# Mutating a nanobody against a DUF3052 domain-containing protein

Target sequence: MRMGFAAGELILEVGYGPDCDDVLRSEISKITGTQLIDGQTTEVVDAVILWWREGDGDLVDELMDALTYLTETGPIWVLTPKLGRDGHVDSSEIQDAAPIAGLSQTSTLALAKDWVGTRLVARKAGKR

Starting nanobody: EVQLVESGGGLVQAGGSLRLSCVASGIATNILNDAWYRQPPGNERDWVATIVDTDISWADSVKGRFTVSRDNAKNTLYLQMNSLEPEDTATYYCWDDPIFIWGQGTLVTVSS

Co-folded model of the target and the binder:
């Protein structure tokens, strides 16, 4: 699968709203067999999905907050609107923010009609 | 059936350049993840670069040295590799979503 999710994984979703792609969300839940976890959780999650648009605030802060929920090796998928869409975020903005938050970018994919996904992992865990 | 065929690899001295090609057949989507990956000898496959429309993302190790382009009329993805280093030695693969098919790849060997 494109995002590398597996059955039984717990996924925290941040930034969900009416502009998000519900088909993608359903595909992820079908693969994991779990519902996306919203809001604040005390559980450690295997991955975070962050829906992020221009104007949503400070990406570094949101990435660091997301890291507090993750396993050491879990990814953050930053989902941003494509060029020409409201809230478009250029790939360079994510590339600039990631190292400040201690993250490395490991892939970028067009995941949905209007959304690009950027996979980020912790630099210390990225020895592989 | 969908097939991806990489070509253009070879032996090159450090500091040199190569241009790789990836020809896709049987693929006709408007949402293409046009990406290059590489697998160094004895290592896992690593992401190199992705192009979405005109927005290009790069692995840190290749930024500023590699250029990606696409010729839609030929359904071909290109990777222009400049200032090659021995660490760039790998089998290079192209990738296209939604399929998870890898070709045989094209070997690039960079000698010091």
């Amino acid at each position: 699968m494109r995002m590398g999710f597996a059955a039984g994984e717990l996924i925290l979703e941040v930034g969900y709203g009416p502009d998000c792609d519900d088909v993608l969300r359903s595909e992820i839940s079908k693969i994991t067999g779990t519902q996306l976890i919203d809001g604040q959780t005390t559980e450690v999650v295997d991955a975070v999905i962050l829906w992020w648009r221009e104007g949503d605030g400070d990406l570094v802060d949101e990435l660091m907050d997301a890291l507090t929920y993750l396993t050491e090796t879990g990814p953050i998928w930053v989902l941003t609107p494509k060029l020409g869409r409201d809230g478009h975020v250029d790939s360079s903005e994510i590339q600039d923010a990631a190292p400040i938050a201690g993250l490395s970018q490991t892939s970028t994919l067009a995941l949905a009609k209007d959304w690009v996904g950027t996979r980020l992992v912790a630099r210390k865990a990225g020895k592989r | 059936e969908v097939q991806l065929v990489e070509s253009g690899g070879g032996l090159v001295q450090a500091g040199g350049s190569l241009r790789l090609s990836c020809v896709a057949s049987g693929i006709a989507t408007n949402i293409l993840n046009d990406a290059w990956y590489r697998q160094p000898p004895g290592n896992e496959r690593d992401w190199v670069a992705t192009i979405v429309d005109t927005d290009i993302s790069w692995a840190d190790s290749v930024k500023g040295r590699f250029t990606v382009s696409r010729d839609n009329a030929k359904n071909t993805l290109y990777l222009q590799m400049n200032s090659l280093e021995p660490e760039d030695t790998a089998t290079y693969y192209c990738w296209d979503d939604p399929i998870f098919i890898w070709g045989q790849g094209t070997l690039v060997t960079v000698s010091s």

The target is a DUF3052 domain-containing protein, or possibly one domain of it, from a freshwater metagenome. Residues are numbered sequentially along each chain, without an antibody numbering scheme. All structures and binding outcomes here come from computer prediction, not measurement.

The site centres on the target strand from Gln105 to Ala110, which the nanobody meets with CDR1, CDR2 and framework Trp47. CDR2 also reaches the target's helical Ser91 and Gln95, while CDR3 meets its Arg2. Every mutation is in the nanobody, and each design is compared with the baseline, the best design so far.

## S57G

What happens when CDR2's Ser57 loses its side chain?

Result: A large predicted loss, with no reliable pose. Ser57 packs against and hydrogen-bonds to target Thr108. Glycine offers no such side chain and may also loosen the backbone.

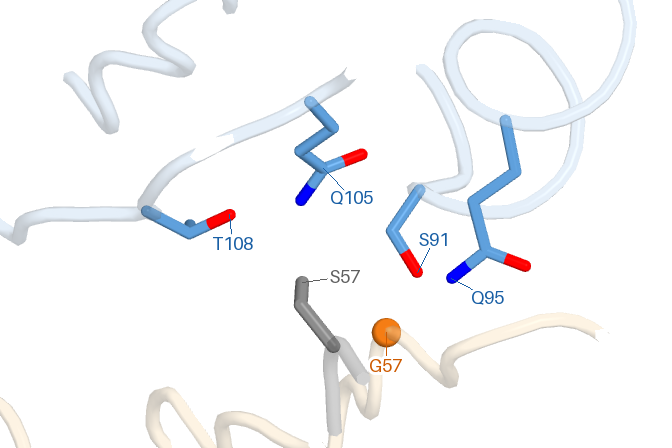
S57G near target Ser91, Gln95 and Thr108, with the old side chain gray, the new one orange and target residues blue. In every panel, a dashed line is a polar contact in that particular model; some don't hold up in repeat predictions, and the text doesn't count them.

## I31V and T50V

How does valine fare at CDR1 position 31 and CDR2 position 50?

Result: Predicted affinity decreases sharply, and the pose becomes uncertain. Ile31 only grazes the target, whereas Thr50 packs on target Thr108 and hydrogen-bonds to its backbone. Valine has threonine's shape without its hydroxyl, so that bond is a plausible casualty, though neither mutation is tested alone.

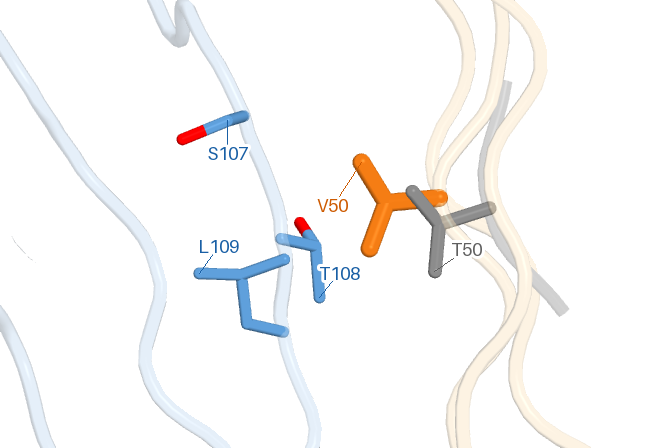
T50V, laid onto the earlier pose, beside target Ser107, Thr108 and Leu109.

## D55G and S57R

What do glycine and arginine do in CDR2?

Result: The pair is predicted to be very damaging, leaving no credible pose. Glycine removes the Asp55 side chain, which lies against target Ser91 and near the like-charged Asp90. Arginine puts a long, charged group where serine meets target Thr108. Either could be responsible.

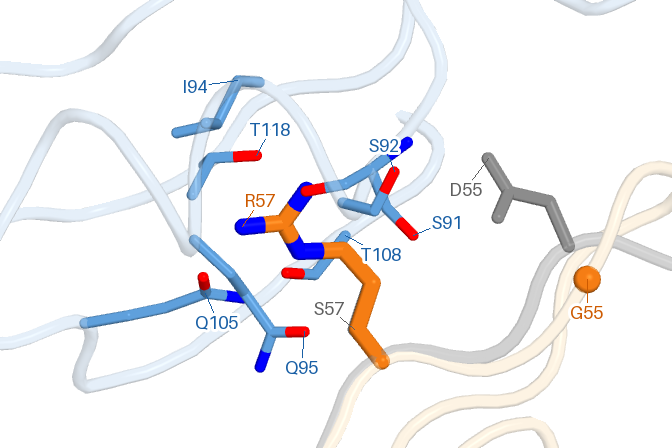
D55G and S57R, laid onto the earlier pose, near target Ser91, Gln95 and Thr108.

## S57L

How does leucine compare with serine at position 57?

Result: It underperforms badly in silico and finds no dependable pose. Leucine cannot make serine's hydrogen bond to target Thr108, and its branched shape may pack too poorly to compensate.

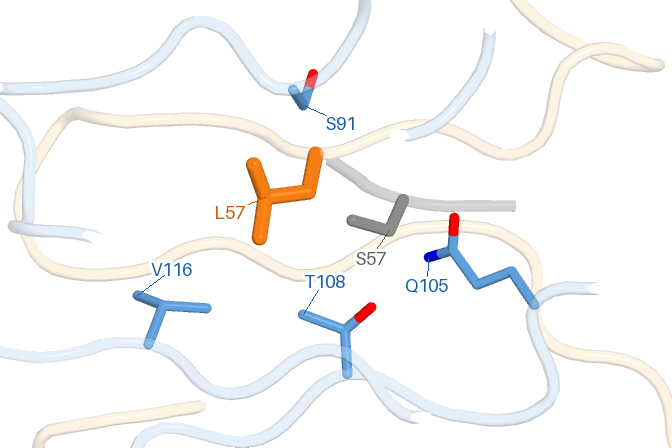
S57L near target Ser91, Thr108 and Val116.

## D97N and F100E

What follows from moving CDR3's negative charge from position 97 to 100?

Result: The pair is predicted to boost binding and becomes the baseline. Glu100 packs on target Arg2, as phenylalanine does, and takes over the salt bridge from Asp97. Asn97 stays against Arg2 and adds a hydrogen bond to the backbone of target Ala110. Nanobody Val52 also gains packing on target Lys82. The two mutations appear to share the work between charge pairing and backbone bonding.

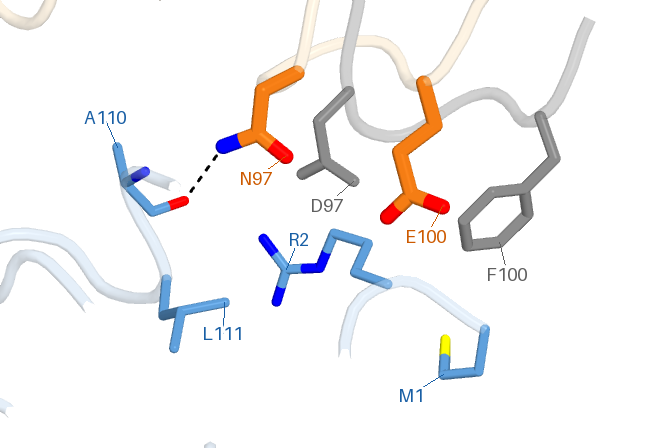
D97N and F100E near target Arg2 and Ala110.

## N33D and N97H

What if these asparagines in CDR1 and CDR3 become aspartate and histidine?

Result: Predicted affinity decreases steeply, with no trustworthy pose. Asn33 packs on target Ala110, and Asn97 bonds to that residue's backbone. A charge beside this small nonpolar residue may be costly, or histidine's ring may misplace the bond.

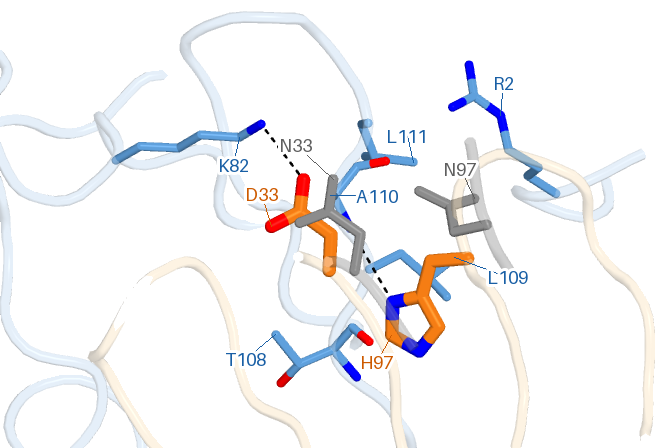
N33D and N97H near target Arg2, Leu109 and Ala110.

## V52D and N97V

How do aspartate in CDR2 and valine in CDR3 fare together?

Result: A large predicted loss, and the pose is unresolved. Val52 packs on target Lys82, Ala110 and Val116, a largely nonpolar patch where aspartate may be hard to bury despite the lysine. Valine at 97 also lacks asparagine's hydrogen-bonding amide, so the causes cannot be separated.

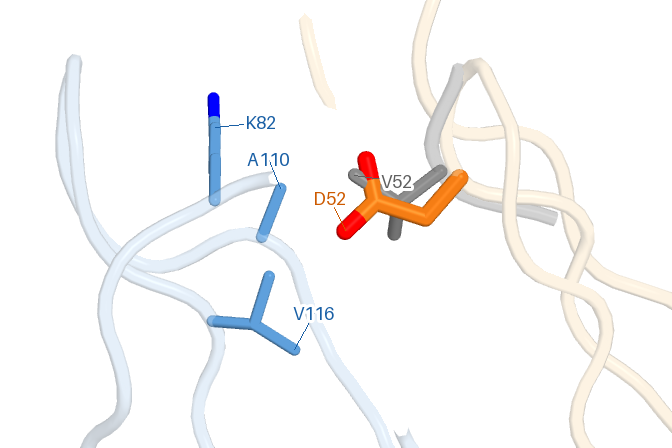
V52D, laid onto the earlier pose, near target Lys82, Ala110 and Val116.

## D55N and S57F

What do an amide at 55 and an aromatic ring at 57 bring to CDR2?

Result: The pair is predicted to be tolerated, with no clear change, and is not kept. Asn55 retains the hydrogen bonds to target Ser91 and adds packing there. Phe57 extends serine's contact with target Thr108 to Ser91 and Val116. Nanobody Val52, however, loses its packing on target Ala110, which may offset these additions.

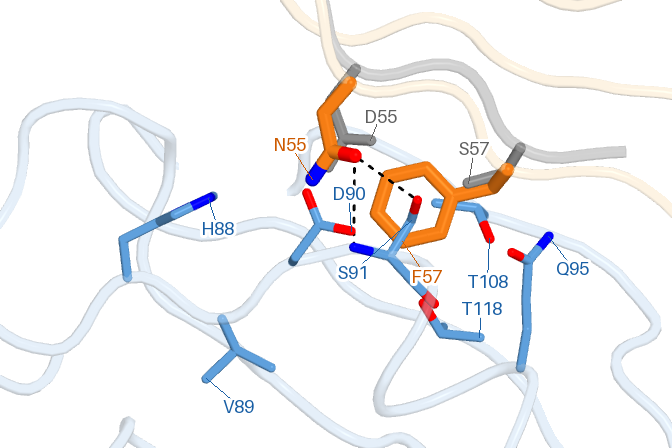
D55N and S57F near target Asp90, Ser91 and Thr108.

## D53E and D55E

What happens when both of these CDR2 acids are lengthened?

Result: Predicted affinity increases, and both mutations join the baseline. Asp53 scarcely reaches target Lys82, whereas Glu53 forms a salt bridge with target Arg85. Glu55 trades a hydrogen bond to the target's Ser91 side chain for one to His88, keeps the Ser91 backbone bond and remains near Asp90. Nanobody Asp60 gains a hydrogen bond to target Gln95. Extra reach probably helps, though neither mutation can be credited alone.

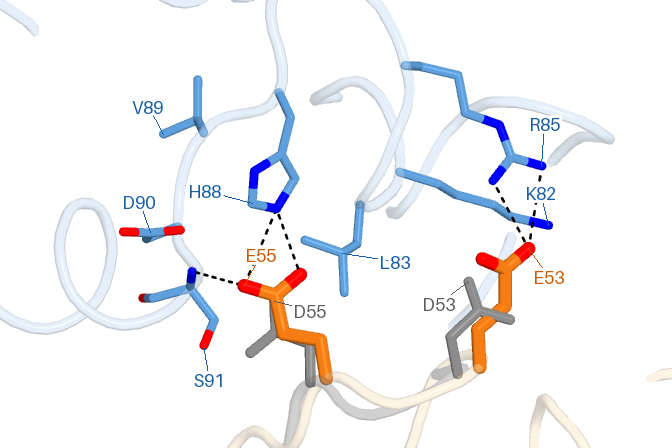
D53E and D55E near target Arg85, His88 and Ser91.

## S57L with Glu53 and Glu55

How does leucine at 57 fare on this baseline?

Result: It is again predicted to diminish binding severely, with no reliable pose. Here Ser57 only packs on target Thr108, so a lost hydrogen bond cannot be the whole explanation. Leucine's shape is the likelier problem.

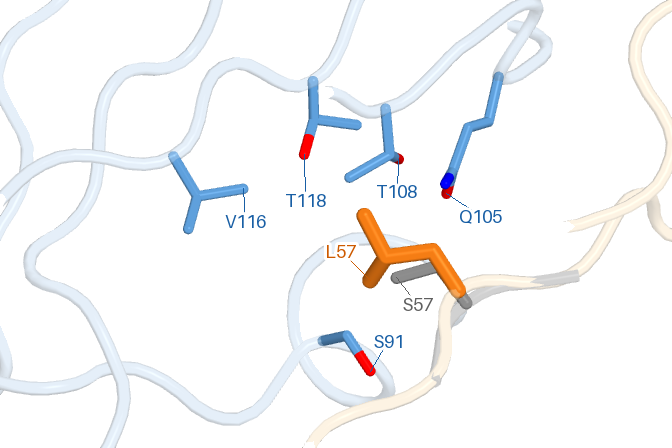
S57L, laid onto the earlier pose, near target Thr108, Val116 and Thr118.

## N97D

What does restoring aspartate at CDR3 position 97 do?

Result: The design underperforms in silico. On this baseline, Asn97 hydrogen-bonds to target Arg2 and the Ala110 backbone and packs on Leu109. Asp97 keeps only a salt bridge to Arg2. An amide can donate a hydrogen bond and a carboxylate cannot, which may explain why charge pairing falls short.

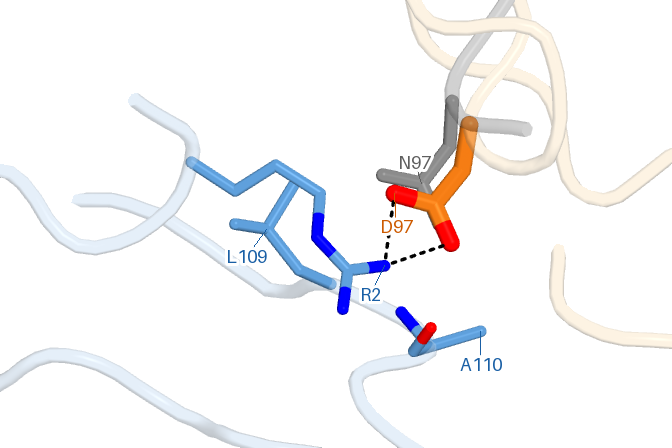
N97D near target Arg2, Leu109 and Ala110.

## E55G and N97V

What if positions 55 and 97 both lose their polar side chains?

Result: The pair is predicted to be highly damaging, and no convincing pose emerges. Glycine gives up glutamate's bonds to target His88 and Ser91, while valine gives up asparagine's to Arg2 and Ala110. Weakening CDR2 and CDR3 together may be too much.

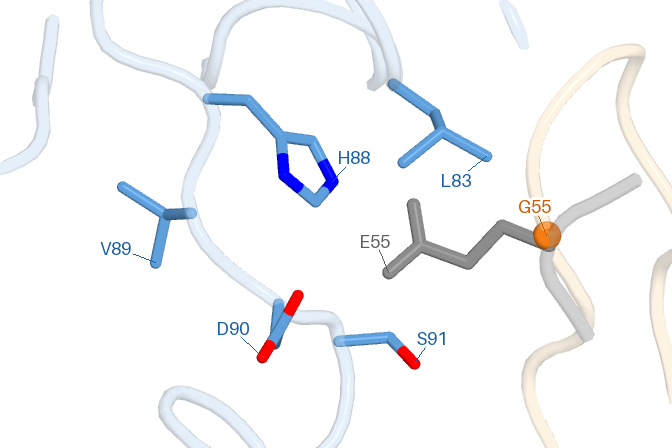
E55G, laid onto the earlier pose, near target His88, Asp90 and Ser91.

## I31E and N97D

How does a CDR1 glutamate combine with aspartate at 97?

Result: A predicted loss. Position 31 makes no lasting target contact with either side chain. Asp97 forms its salt bridge to target Arg2 and this time keeps the Leu109 packing, but again lacks the Ala110 backbone bond. That points to the missing bond as the common weakness.

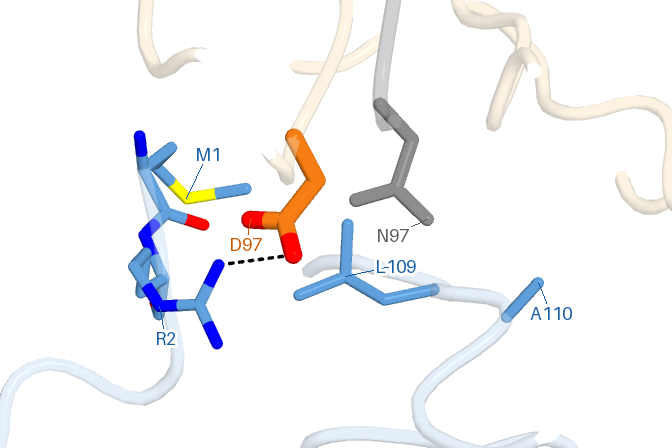
N97D near target Met1, Arg2, Leu109 and Ala110.

## E55R and I56H

What do arginine and histidine do at these neighbouring CDR2 positions?

Result: Predicted affinity decreases greatly, and the pose is in doubt. Arginine might pair with target Asp90, but cannot accept hydrogen bonds as Glu55 does near His88 and Ser91. Ile56 bonds to target Ser91 through its own backbone, which histidine could affect only indirectly. The cause remains open.

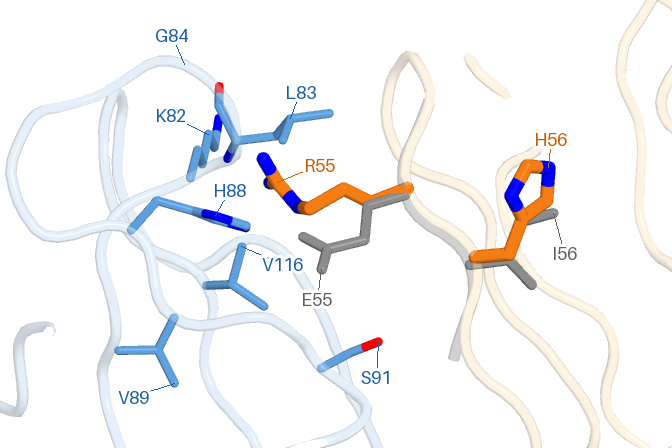
E55R and I56H, laid onto the earlier pose, near target Lys82, His88 and Ser91.

## E100T

How does threonine compare with glutamate at CDR3 position 100?

Result: It is predicted to diminish binding drastically, leaving no dependable pose. On this baseline Glu100 only packs on target Arg2, which hardly explains so large an effect. Short, neutral threonine may lack both the reach and the electrostatic attraction.

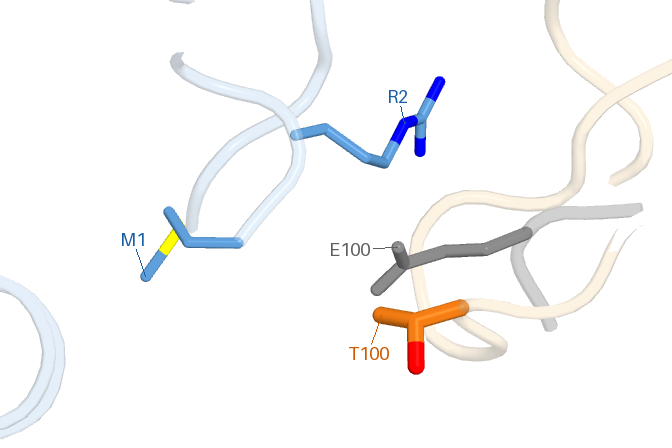
E100T near target Met1 and Arg2.

## S57F

What does phenylalanine at 57 do as a single mutation?

Result: It is predicted to be advantageous and joins the baseline. Serine packs only on target Thr108, while the ring also covers Ser91 and Val116. Nanobody Glu55 gains packing on target His88. A flat ring seems to fit where branched leucine does not. The earlier neutral outcome with Asn55 and Asp53 suggests that the benefit depends on its neighbours.

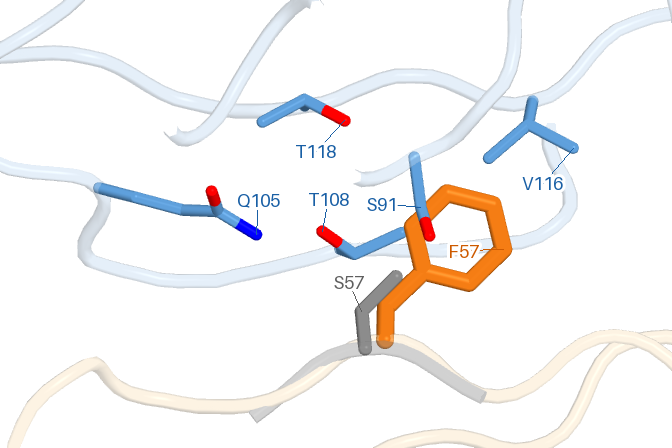
S57F near target Ser91, Thr108 and Val116.

## T50I and F57Y

What if CDR2 loses a hydroxyl at 50 and gains one at 57?

Result: A large predicted loss, without a credible pose, so the baseline stands. Isoleucine cannot make Thr50's side-chain hydrogen bond to the target's Thr108 backbone, and tyrosine may crowd the surface that Phe57 covers. Neither is isolated, although both designs that replace Thr50 fare very poorly.

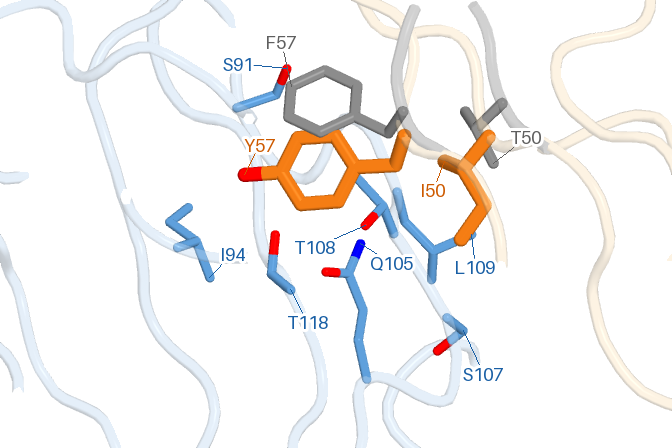
T50I and F57Y, laid onto the earlier pose, near target Ser91, Thr108 and Thr118.

## The final design

The best design carries D53E, D55E, S57F, D97N and F100E. It far outperforms the starting nanobody in silico, with moderate confidence in the predicted interface.

Final nanobody: EVQLVESGGGLVQAGGSLRLSCVASGIATNILNDAWYRQPPGNERDWVATIVETEIFWADSVKGRFTVSRDNAKNTLYLQMNSLEPEDTATYYCWDNPIEIWGQGTLVTVSS

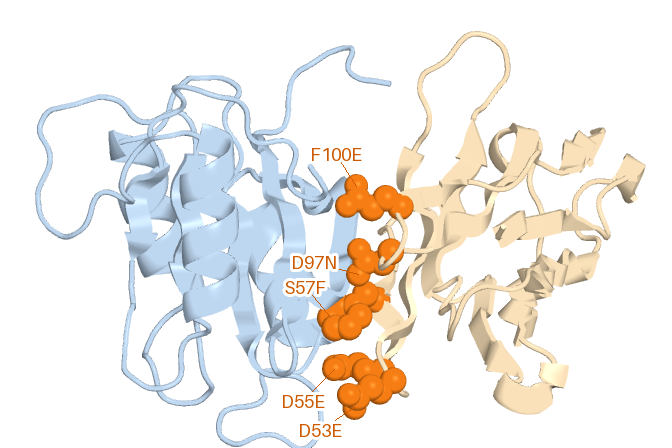
The final complex, with the target pale blue, the nanobody pale orange and the mutated side chains as orange spheres.

## What this target wants from a binder

Along the target strand, the predictions favor packing combined with backbone hydrogen bonds. Nanobody Trp47 covers target Gln105 to Thr108, the Thr50 hydroxyl meets the Thr108 backbone, and nonpolar Val52 rests on Lys82, Ala110 and Val116. Position 57 does best with phenylalanine, spanning target Ser91, Thr108 and Val116.

Around that core, they favor long acidic side chains: nanobody Glu53 for target Arg85, Glu55 for His88 and the Ser91 backbone, and Glu100 beside Arg2. Position 97 prefers a neutral amide that reaches both Arg2 and the Ala110 backbone. The nanobody's Trp58 backbone and Lys63 also bond to target Gln95, though neither position is varied.

Single mutations argue against glycine or leucine at 57, aspartate at 97 and threonine at 100. Nonpolar residues at 50 or 97, aspartate at 52, and glycine or arginine at 55 also look unfavorable in the predictions, but that evidence comes only from paired mutations.